# Remodelling a Nanobody Interface on a Devosia Carrier Domain

The most distinctive residue of this site is a serine in an aspartate-serine-leucine motif, the place where carrier domains typically receive their phosphopantetheine arm. The target was the carrier domain-containing protein from Devosia, possibly one domain of a longer chain, and the binder was a nanobody. The effects described here were calculated from modelled interfaces, structures included, and none was measured at the bench.

Target sequence: MSLDERACVIVGEALNCPGAIAIGADMSSVAAWDSLGHMAIVAGIENELGRNLTAEQIASITSVRRVAELLGG

Starting binder sequence: QVQLVESGGGSVQAGGSLRLSCAASGYTSGIIIVGWFRQAPGKEREGVAALLRSDGSTYYADSVKGRFTVSLDNAKNTVYLQMNSLKPEDTALYYCAALVSLGSGGSGGGASLYWGQGTQVTVSA

Predicted starting complex, target first:
Amino acid sequence: MSLDERACVIVGEALNCPGAIAIGADMSSVAAWDSLGHMAIVAGIENELGRNLTAEQIASITSVRRVAELLGG
Amino acid sequence: QVQLVESGGGSVQAGGSLRLSCAASGYTSGIIIVGWFRQAPGKEREGVAALLRSDGSTYYADSVKGRFTVSLDNAKNTVYLQMNSLKPEDTALYYCAALVSLGSGGSGGGASLYWGQGTQVTVSA
Repeated sequence: MSLDERACVIVGEALNCPGAIAIGADMSSVAAWDSLGHMAIVAGIENELGRNLTAEQIASITSVRRVAELLGG
Repeated sequence: QVQLVESGGGSVQAGGSLRLSCAASGYTSGIIIVGWFRQAPGKEREGVAALLRSDGSTYYADSVKGRFTVSLDNAKNTVYLQMNSLKPEDTALYYCAALVSLGSGGSGGGASLYWGQGTQVTVSA
């Protein structure tokens, strides 16, 4: 599974929108991406990586593409 | 650093109510979002509810809307989850979580996610 595909899965599961999240999606385009969704996405990424993100990385999570970048290290 | 300590878990029959508490200590002035997650055995952790501290806006998973209420007592730095009309499907380990700003001046800069230890909620049929 590509990093892009994995990012779409992580965000879709976090927002309870499985299969509905495209790589081009972001906070402004997805209604479910609210404050609960943001926390859930951060939690999903940290679980996938097995480590905590830095504060700067967390603040940067505003799009699915950014999630894919963080999964790649 | 922020420390989060959950309490209020327990066993209850379906249709019952419980109120969870999460006491926050340490660098609590930086808390931006507080919320509750849960994890049932063999399932992934899922978001339950969150509260945005700046304006008090609340957010809920569809599965709990109308039954659960999240609230915050700023004076006590304590977040609550009132759980009504409980169902066996609500059985899980419930975690308090906080997204905390580490940037100076409270800007939208860096933030970190902190977790409590969890408190068990068991709902019998």

Both chains are numbered sequentially, not by an antibody scheme. The serine is target S35, flanked by D34 and L36. In the starting model, binder Y59 and I33 packed against S35, with Y59 also reaching D34 and I33 reaching M39. Binder A50 lay on L36. Framework residues F37 and W115 covered M39, A40 and A43 of the target, while E44 sat near E13, a residue of like charge. From CDR3, L113 filled the space beside V42 and A43, L102 packed on A55, and A111 made a backbone-to-backbone hydrogen bond with A55. This design was the first reference. Each step below was compared with the reference of its time.

## 1. V34P and Y59W

The first step joined two mutations. V34, in CDR1, made only slight contact with target M39, whereas Y59, in CDR2, packed on D34 and S35. With V34P and Y59W in place, the target was predicted to be engaged far worse than by the reference, which was retained. The model gave no reliable placement, so no new contacts could be read. Proline restricts the backbone, and this may have disturbed CDR1, although the two mutations were not separated.

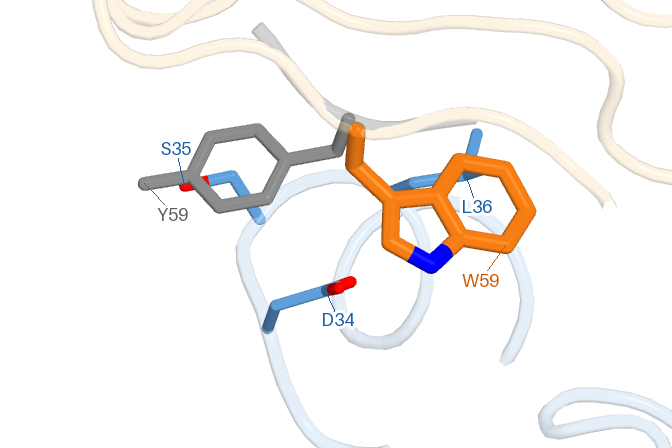
Close-up of Y59W laid onto the earlier design's pose, with the old side chain in gray, the new one in orange and target residues D34, S35 and L36 in blue. Throughout, dashed lines are the polar contacts of just the one model drawn; a bond that most other predictions lack is treated as absent in the text.

## 2. G110E and S112D

Both mutations lay in CDR3. G110 lightly touched target A55, E56 and A59, and S112 lightly touched A55 and I58. Once the G110E and S112D variant was adopted, the binder was expected to bind the target more loosely, and the reference stood. D112 packed on A55 and its side chain gained a hydrogen bond to the A55 backbone, while E110 kept only light contact with A55 and A59. Two added negative charges near the target's E56 may have outweighed that bond.

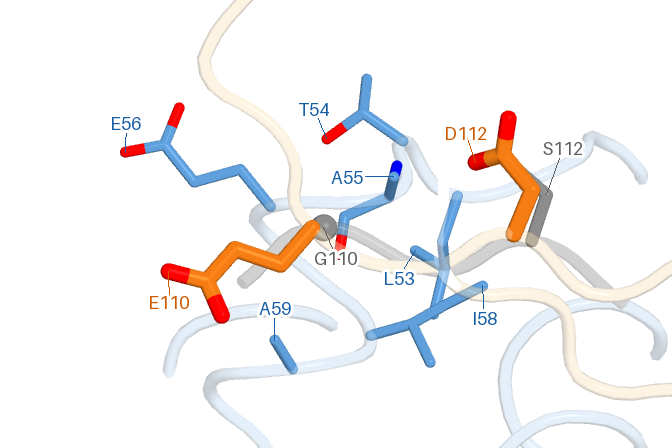
Close-up of S112D and G110E, with target residues L53, T54, A55, E56, I58 and A59.

## 3. V34I and L113N

V34 still made its slight contact with M39, and L113, in CDR3, packed on target V42 and A43. As far as binding the target went, V34I with L113N was predicted to be strongly detrimental, and neither mutation was kept. The variant had no trustworthy pose and hence no readable contacts. A likely contributor was asparagine's polarity, which suits the nonpolar surroundings of V42 and A43 poorly.

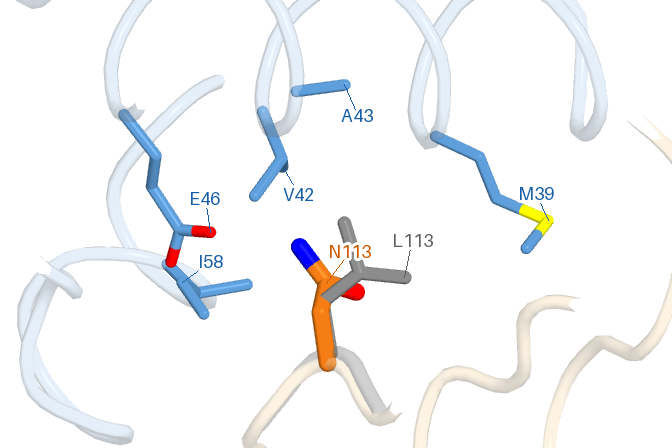
Close-up of L113N laid onto the earlier design's pose, with target residues M39, V42, A43, E46 and I58.

## 4. L52P, Y59P and S112I

Two of these mutations fell in CDR2, where L52 grazed target S35 and Y59 packed on D34 and S35. The third replaced S112 of CDR3, which lay lightly against A55 and I58. With L52P, Y59P and S112I in place, the target was predicted to be engaged far worse than by the reference, which remained unchanged. The binder could not be placed with confidence. Two prolines in one loop may have restricted its backbone too severely, but the contribution of S112I is unknown.

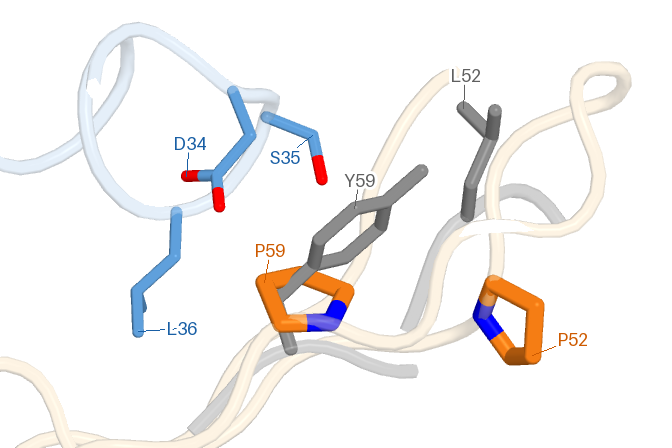
Close-up of Y59P and L52P, with target residues D34, S35 and L36.

## 5. L52Q, L99Q and A111R

L52 made its light contact with S35. In CDR3, L99 brushed target H38, M39 and I58, and the backbone of A111 was hydrogen-bonded to that of A55. Once the L52Q, L99Q and A111R variant was adopted, the binder was predicted to bind the target much more loosely, so the reference was kept. Its position on the target was left unresolved. The large, charged arginine was perhaps hard to fit where a small alanine had lain, though three simultaneous changes prevent any firm assignment.

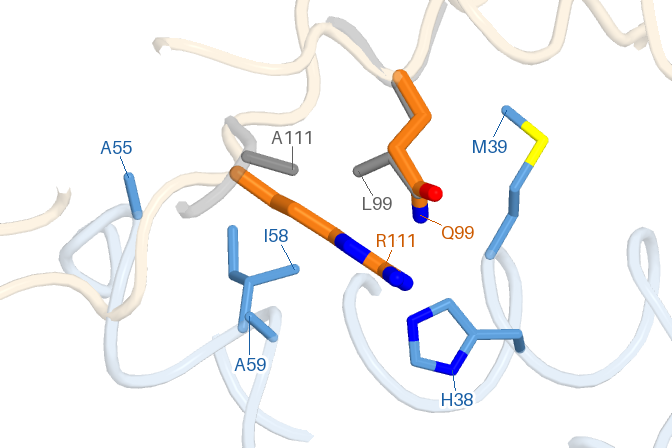
Close-up of A111R and L99Q laid onto the earlier design's pose, with target residues H38, M39, A55, I58 and A59.

## 6. L52K, G108L and S112Y

This step again replaced L52, beside S35, and added two CDR3 mutations. G108 had touched target A59 slightly, and S112 had done the same with A55 and I58. As far as binding the target went, the combination of L52K, G108L and S112Y was computed to be strongly detrimental, and none of it was carried forward. No dependable pose emerged. The two much larger CDR3 side chains may have crowded the surface, an inference the missing contacts could not test.

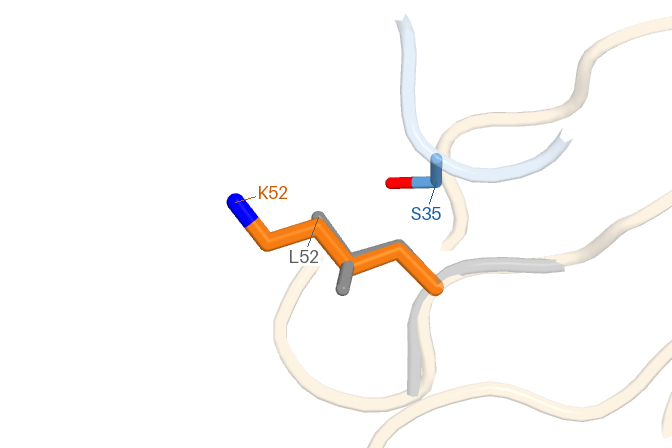
Close-up of L52K laid onto the earlier design's pose, with target residue S35.

## 7. V34N and A111S

V34 lay lightly against M39, and A111 held its backbone-to-backbone hydrogen bond with A55. With V34N and A111S in place, the target was predicted to be engaged better than by the reference, and this variant became the new reference. N34 kept the slight contact with M39. S111 no longer showed the A55 bond and instead touched target N52, while the unchanged L99 now packed on I58. The improved packing of L99 may have helped, but neither mutation can be credited alone.

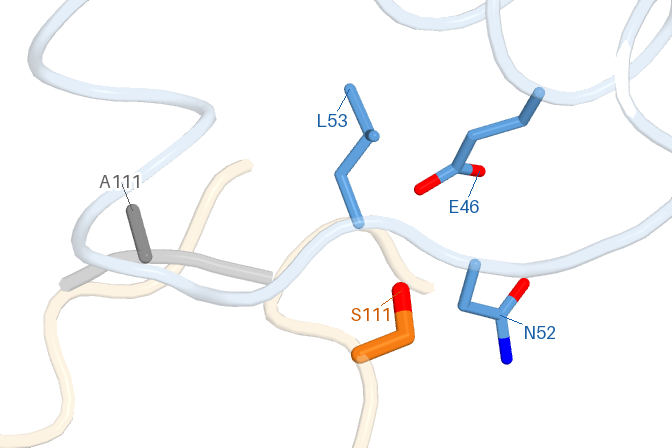
Close-up of A111S, with the old binder laid onto the new pose and target residues E46, N52 and L53.

## 8. S112Q and L113I

In the new reference, S112 packed on A55 and L113 on V42 and A43. Once the S112Q and L113I variant was adopted, the binder was expected to bind the target much more loosely, and the reference was left as it was. Q112 only skimmed L53, A55 and I58. I113 packed on M39, V42 and I58 but no longer on A43. A backbone-to-backbone hydrogen bond between S111 and A55 appeared, while L99 lost its packing on I58. Isoleucine's different branching may have fitted the site less well than leucine's.

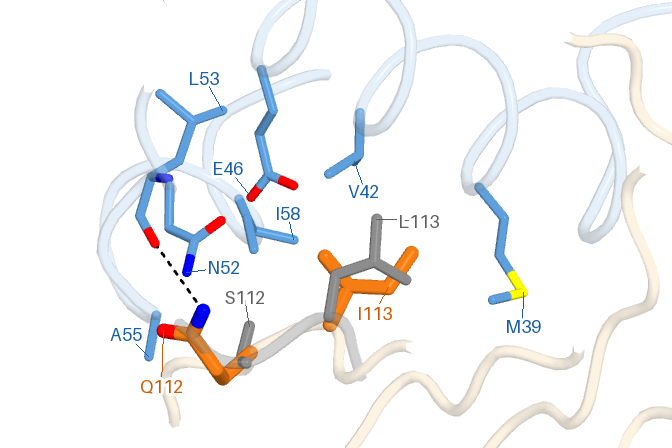
Close-up of L113I and S112Q, with target residues M39, V42, E46, N52, L53, A55 and I58.

## 9. I33H and S111Y

I33, in CDR1, packed on S35 and M39, and S111 lightly touched N52. As far as binding the target went, I33H with S111Y was predicted to be strongly detrimental, and both mutations were dropped. The model did not settle on a credible pose. Tyrosine is far bulkier than serine and may have been too large at position 111, but the effect of I33H was not isolated.

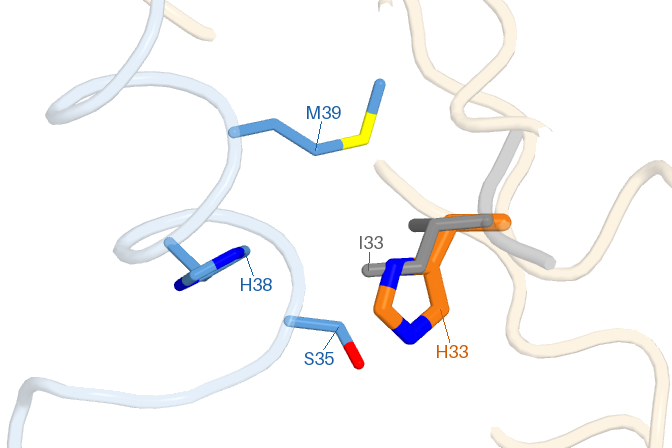
Close-up of I33H, with target residues S35, H38 and M39.

## 10. L102Y and G109N

L102 packed on target A55, whereas G109, also in CDR3, had no steady contact with the target. With L102Y and G109N in place, the target was predicted to be engaged better than by the reference, and the pair was carried forward as the new reference. Neither Y102 nor N109 made a lasting contact, and the packing of residue 102 on A55 was gone. The listed contacts therefore do not explain the gain.

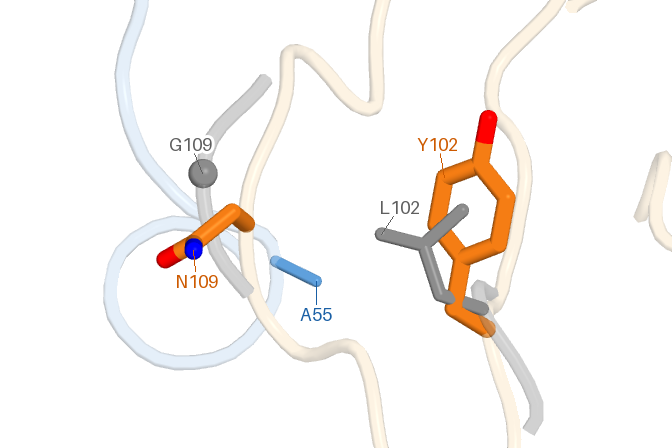
Close-up of L102Y and G109N, with target residue A55.

## 11. A50V and S112N

A50, in CDR2, packed on L36, and S112 packed on A55. Once the A50V and S112N variant was adopted, the binder was predicted to bind the target much more loosely, and the reference did not change. Its placement was too uncertain for contacts to be assigned. The cause thus remained open, as did the share of each mutation.

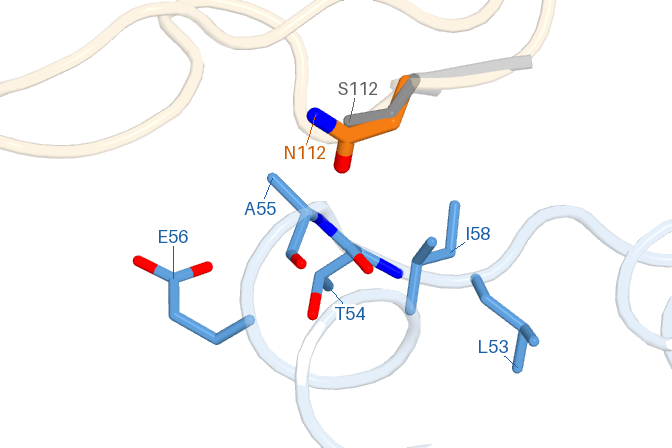
Close-up of S112N laid onto the earlier design's pose, with target residues L53, T54, A55, E56 and I58.

## 12. I33D, A50N and L52K

All three mutations faced the helix start around S35. I33 packed on S35 and M39, A50 packed on L36, and L52 made slight contact with S35. As far as binding the target went, I33D, A50N and L52K together were predicted to be beneficial, and the variant became the new reference. D33 retained only light contact with S35 and M39. N50 formed a hydrogen bond to S35 and packed on S35 and L36, while K52 packed on S35. E44 again lay near E13, its like-charged neighbour. Polar side chains probably suited the polar serine, although the three contributions were not separated.

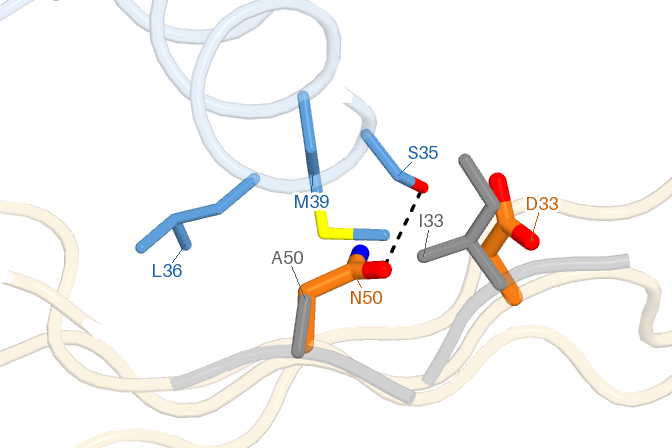
Close-up of A50N and I33D, with target residues S35, L36 and M39.

## 13. D33Q and S112W

D33 touched S35 and M39 lightly, and the side chain of S112 was now hydrogen-bonded to the backbone of A55. With D33Q and S112W in place, the target was predicted to be engaged far worse than by the reference, which was retained. Q33 gained a hydrogen bond to S35, and W112 packed on T54 and A55 but lost the bond to A55. L113 exchanged its packing on E46 for packing on M39. Losing the serine's bond to a bulky, largely nonpolar side chain may have cost more than the added packing returned.

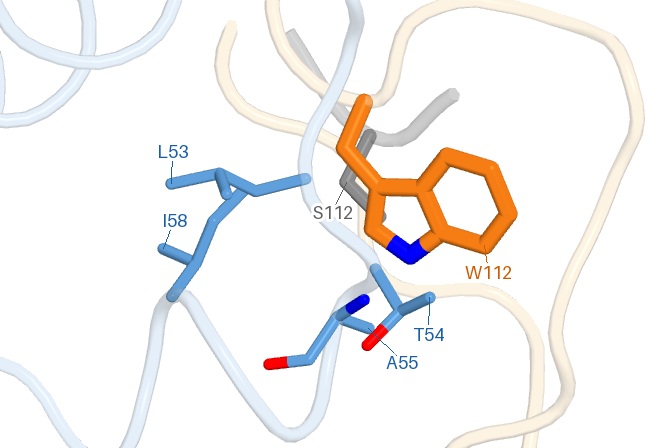
Close-up of S112W, with target residues L53, T54, A55 and I58.

## 14. A97M, G110V and S111K

These were all CDR3 mutations. A97 grazed M39, G110 lightly touched N52, L53 and T54, and S111 packed on N52. Once the A97M, G110V and S111K variant was adopted, the binder was expected to bind the target much more loosely, and the earlier side chains were restored. The whole pose differed. M97 packed on S35 and M39, V110 had no steady contact, and K111 packed on the distant M27 instead of N52. Three larger side chains may have been more than the original arrangement could hold.

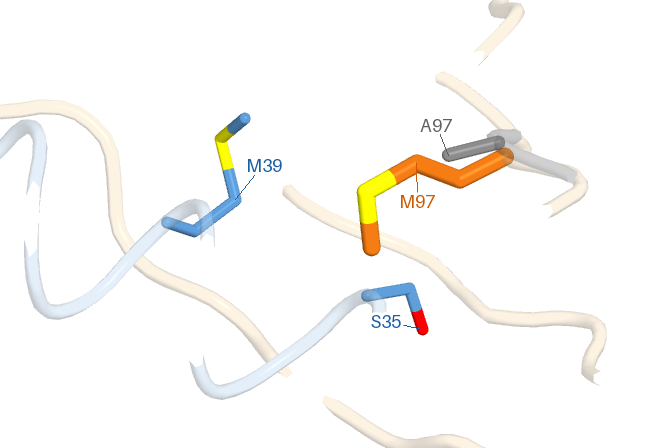
Close-up of A97M, with the old binder laid onto the new pose and target residues S35 and M39.

## 15. N34R and S111G

N34 made slight contact with M39, and S111 packed on N52. As far as binding the target went, N34R with S111G was predicted to be strongly detrimental, so the reference stood. The pose shifted. R34 still only touched M39, G111 was reduced to light contact with N52 and L53, and L113 gained packing on M39. Glycine has no side chain to pack on N52, which may explain part of the loss.

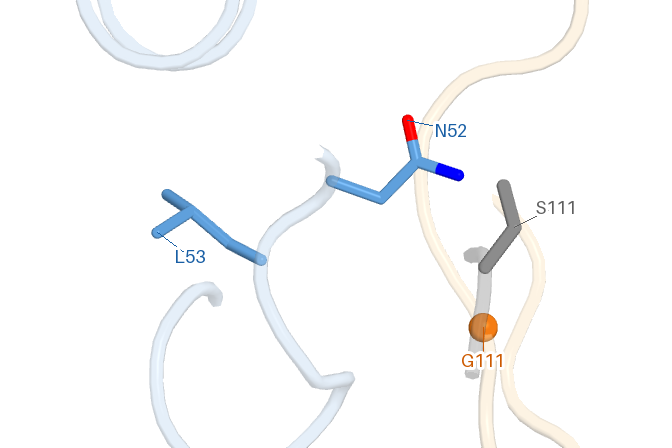
Close-up of S111G, with target residues N52 and L53.

## 16. N50A and L113I

N50 was hydrogen-bonded to S35 and packed on S35 and L36, while L113 packed on V42, A43 and E46. With N50A and L113I in place, the target was predicted to be engaged far worse than by the reference, which was kept. A50 still packed on S35 and L36 but lacked the hydrogen bond. I113 packed on M39 and V42, leaving A43 and E46. The S111 backbone bonded to that of A55, but K52, L99 and S111 lost their packing on S35, I58 and N52. Alanine's inability to replace the polar contact with S35 was a plausible contributor.

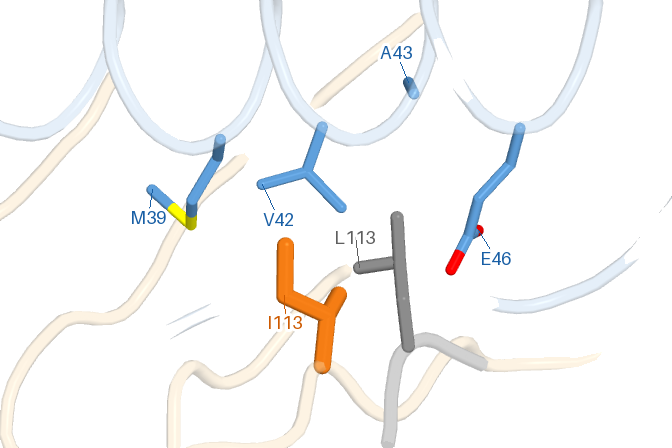
Close-up of L113I, with target residues M39, V42, A43 and E46.

## The final design

The best design was the variant from step 12. It carried I33D, V34N, A50N, L52K, L102Y, G109N and A111S, and was predicted to bind far better than the starting nanobody.

Final binder sequence: QVQLVESGGGSVQAGGSLRLSCAASGYTSGIIDNGWFRQAPGKEREGVANLKRSDGSTYYADSVKGRFTVSLDNAKNTVYLQMNSLKPEDTALYYCAALVSYGSGGSGNGSSLYWGQGTQVTVSA

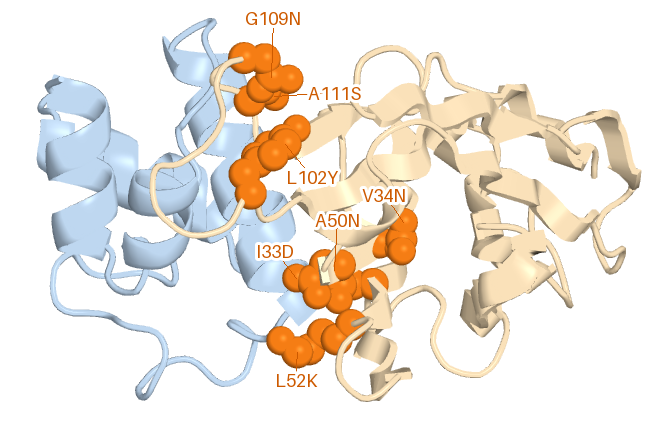
The whole final complex, with the target in pale blue, the binder in pale orange and the side chains that differ from the start as orange spheres.

## What this target wants from a binder

Around S35, the predictions favored polar side chains from CDR2 beside a retained tyrosine. N50 bonded to S35 and K52 packed on it, yet L52K had also appeared in a losing combination, so its value may depend on its partners. Y59 packed on D34 and S35, and the variants carrying tryptophan or proline there both fared far worse, always alongside other changes. At position 33, aspartate was accepted within a favorable group, whereas glutamine lost in another group despite bonding to S35. One new hydrogen bond was therefore no guarantee of a gain.

The nonpolar surface of V42 and A43 favored leucine at binder position 113. Asparagine and isoleucine both accompanied large predicted losses, isoleucine twice, though never alone. Framework F37 and W115 supported this region and were never varied, nor was E44, whose closeness to E13 remains a possible weakness. L99 packed on I58 in the final model, and keeping it nonpolar seems prudent.

Near N52 and A55, the predictions favored small, polar serines. S111 packed on N52, while the variants with arginine, tyrosine, lysine or glycine there all fared far worse. The backbone bond between residue 111 and A55 appeared dispensable, being absent from the final model and present in two losing variants. S112 bonded through its side chain to the A55 backbone, and none of its replacements came with a gain, even aspartate, which made the same kind of bond. Large side chains in this part of CDR3, and added negative charge near E56, are best avoided. The gain that came with Y102 and N109 is a reminder that contacts alone do not account for every prediction.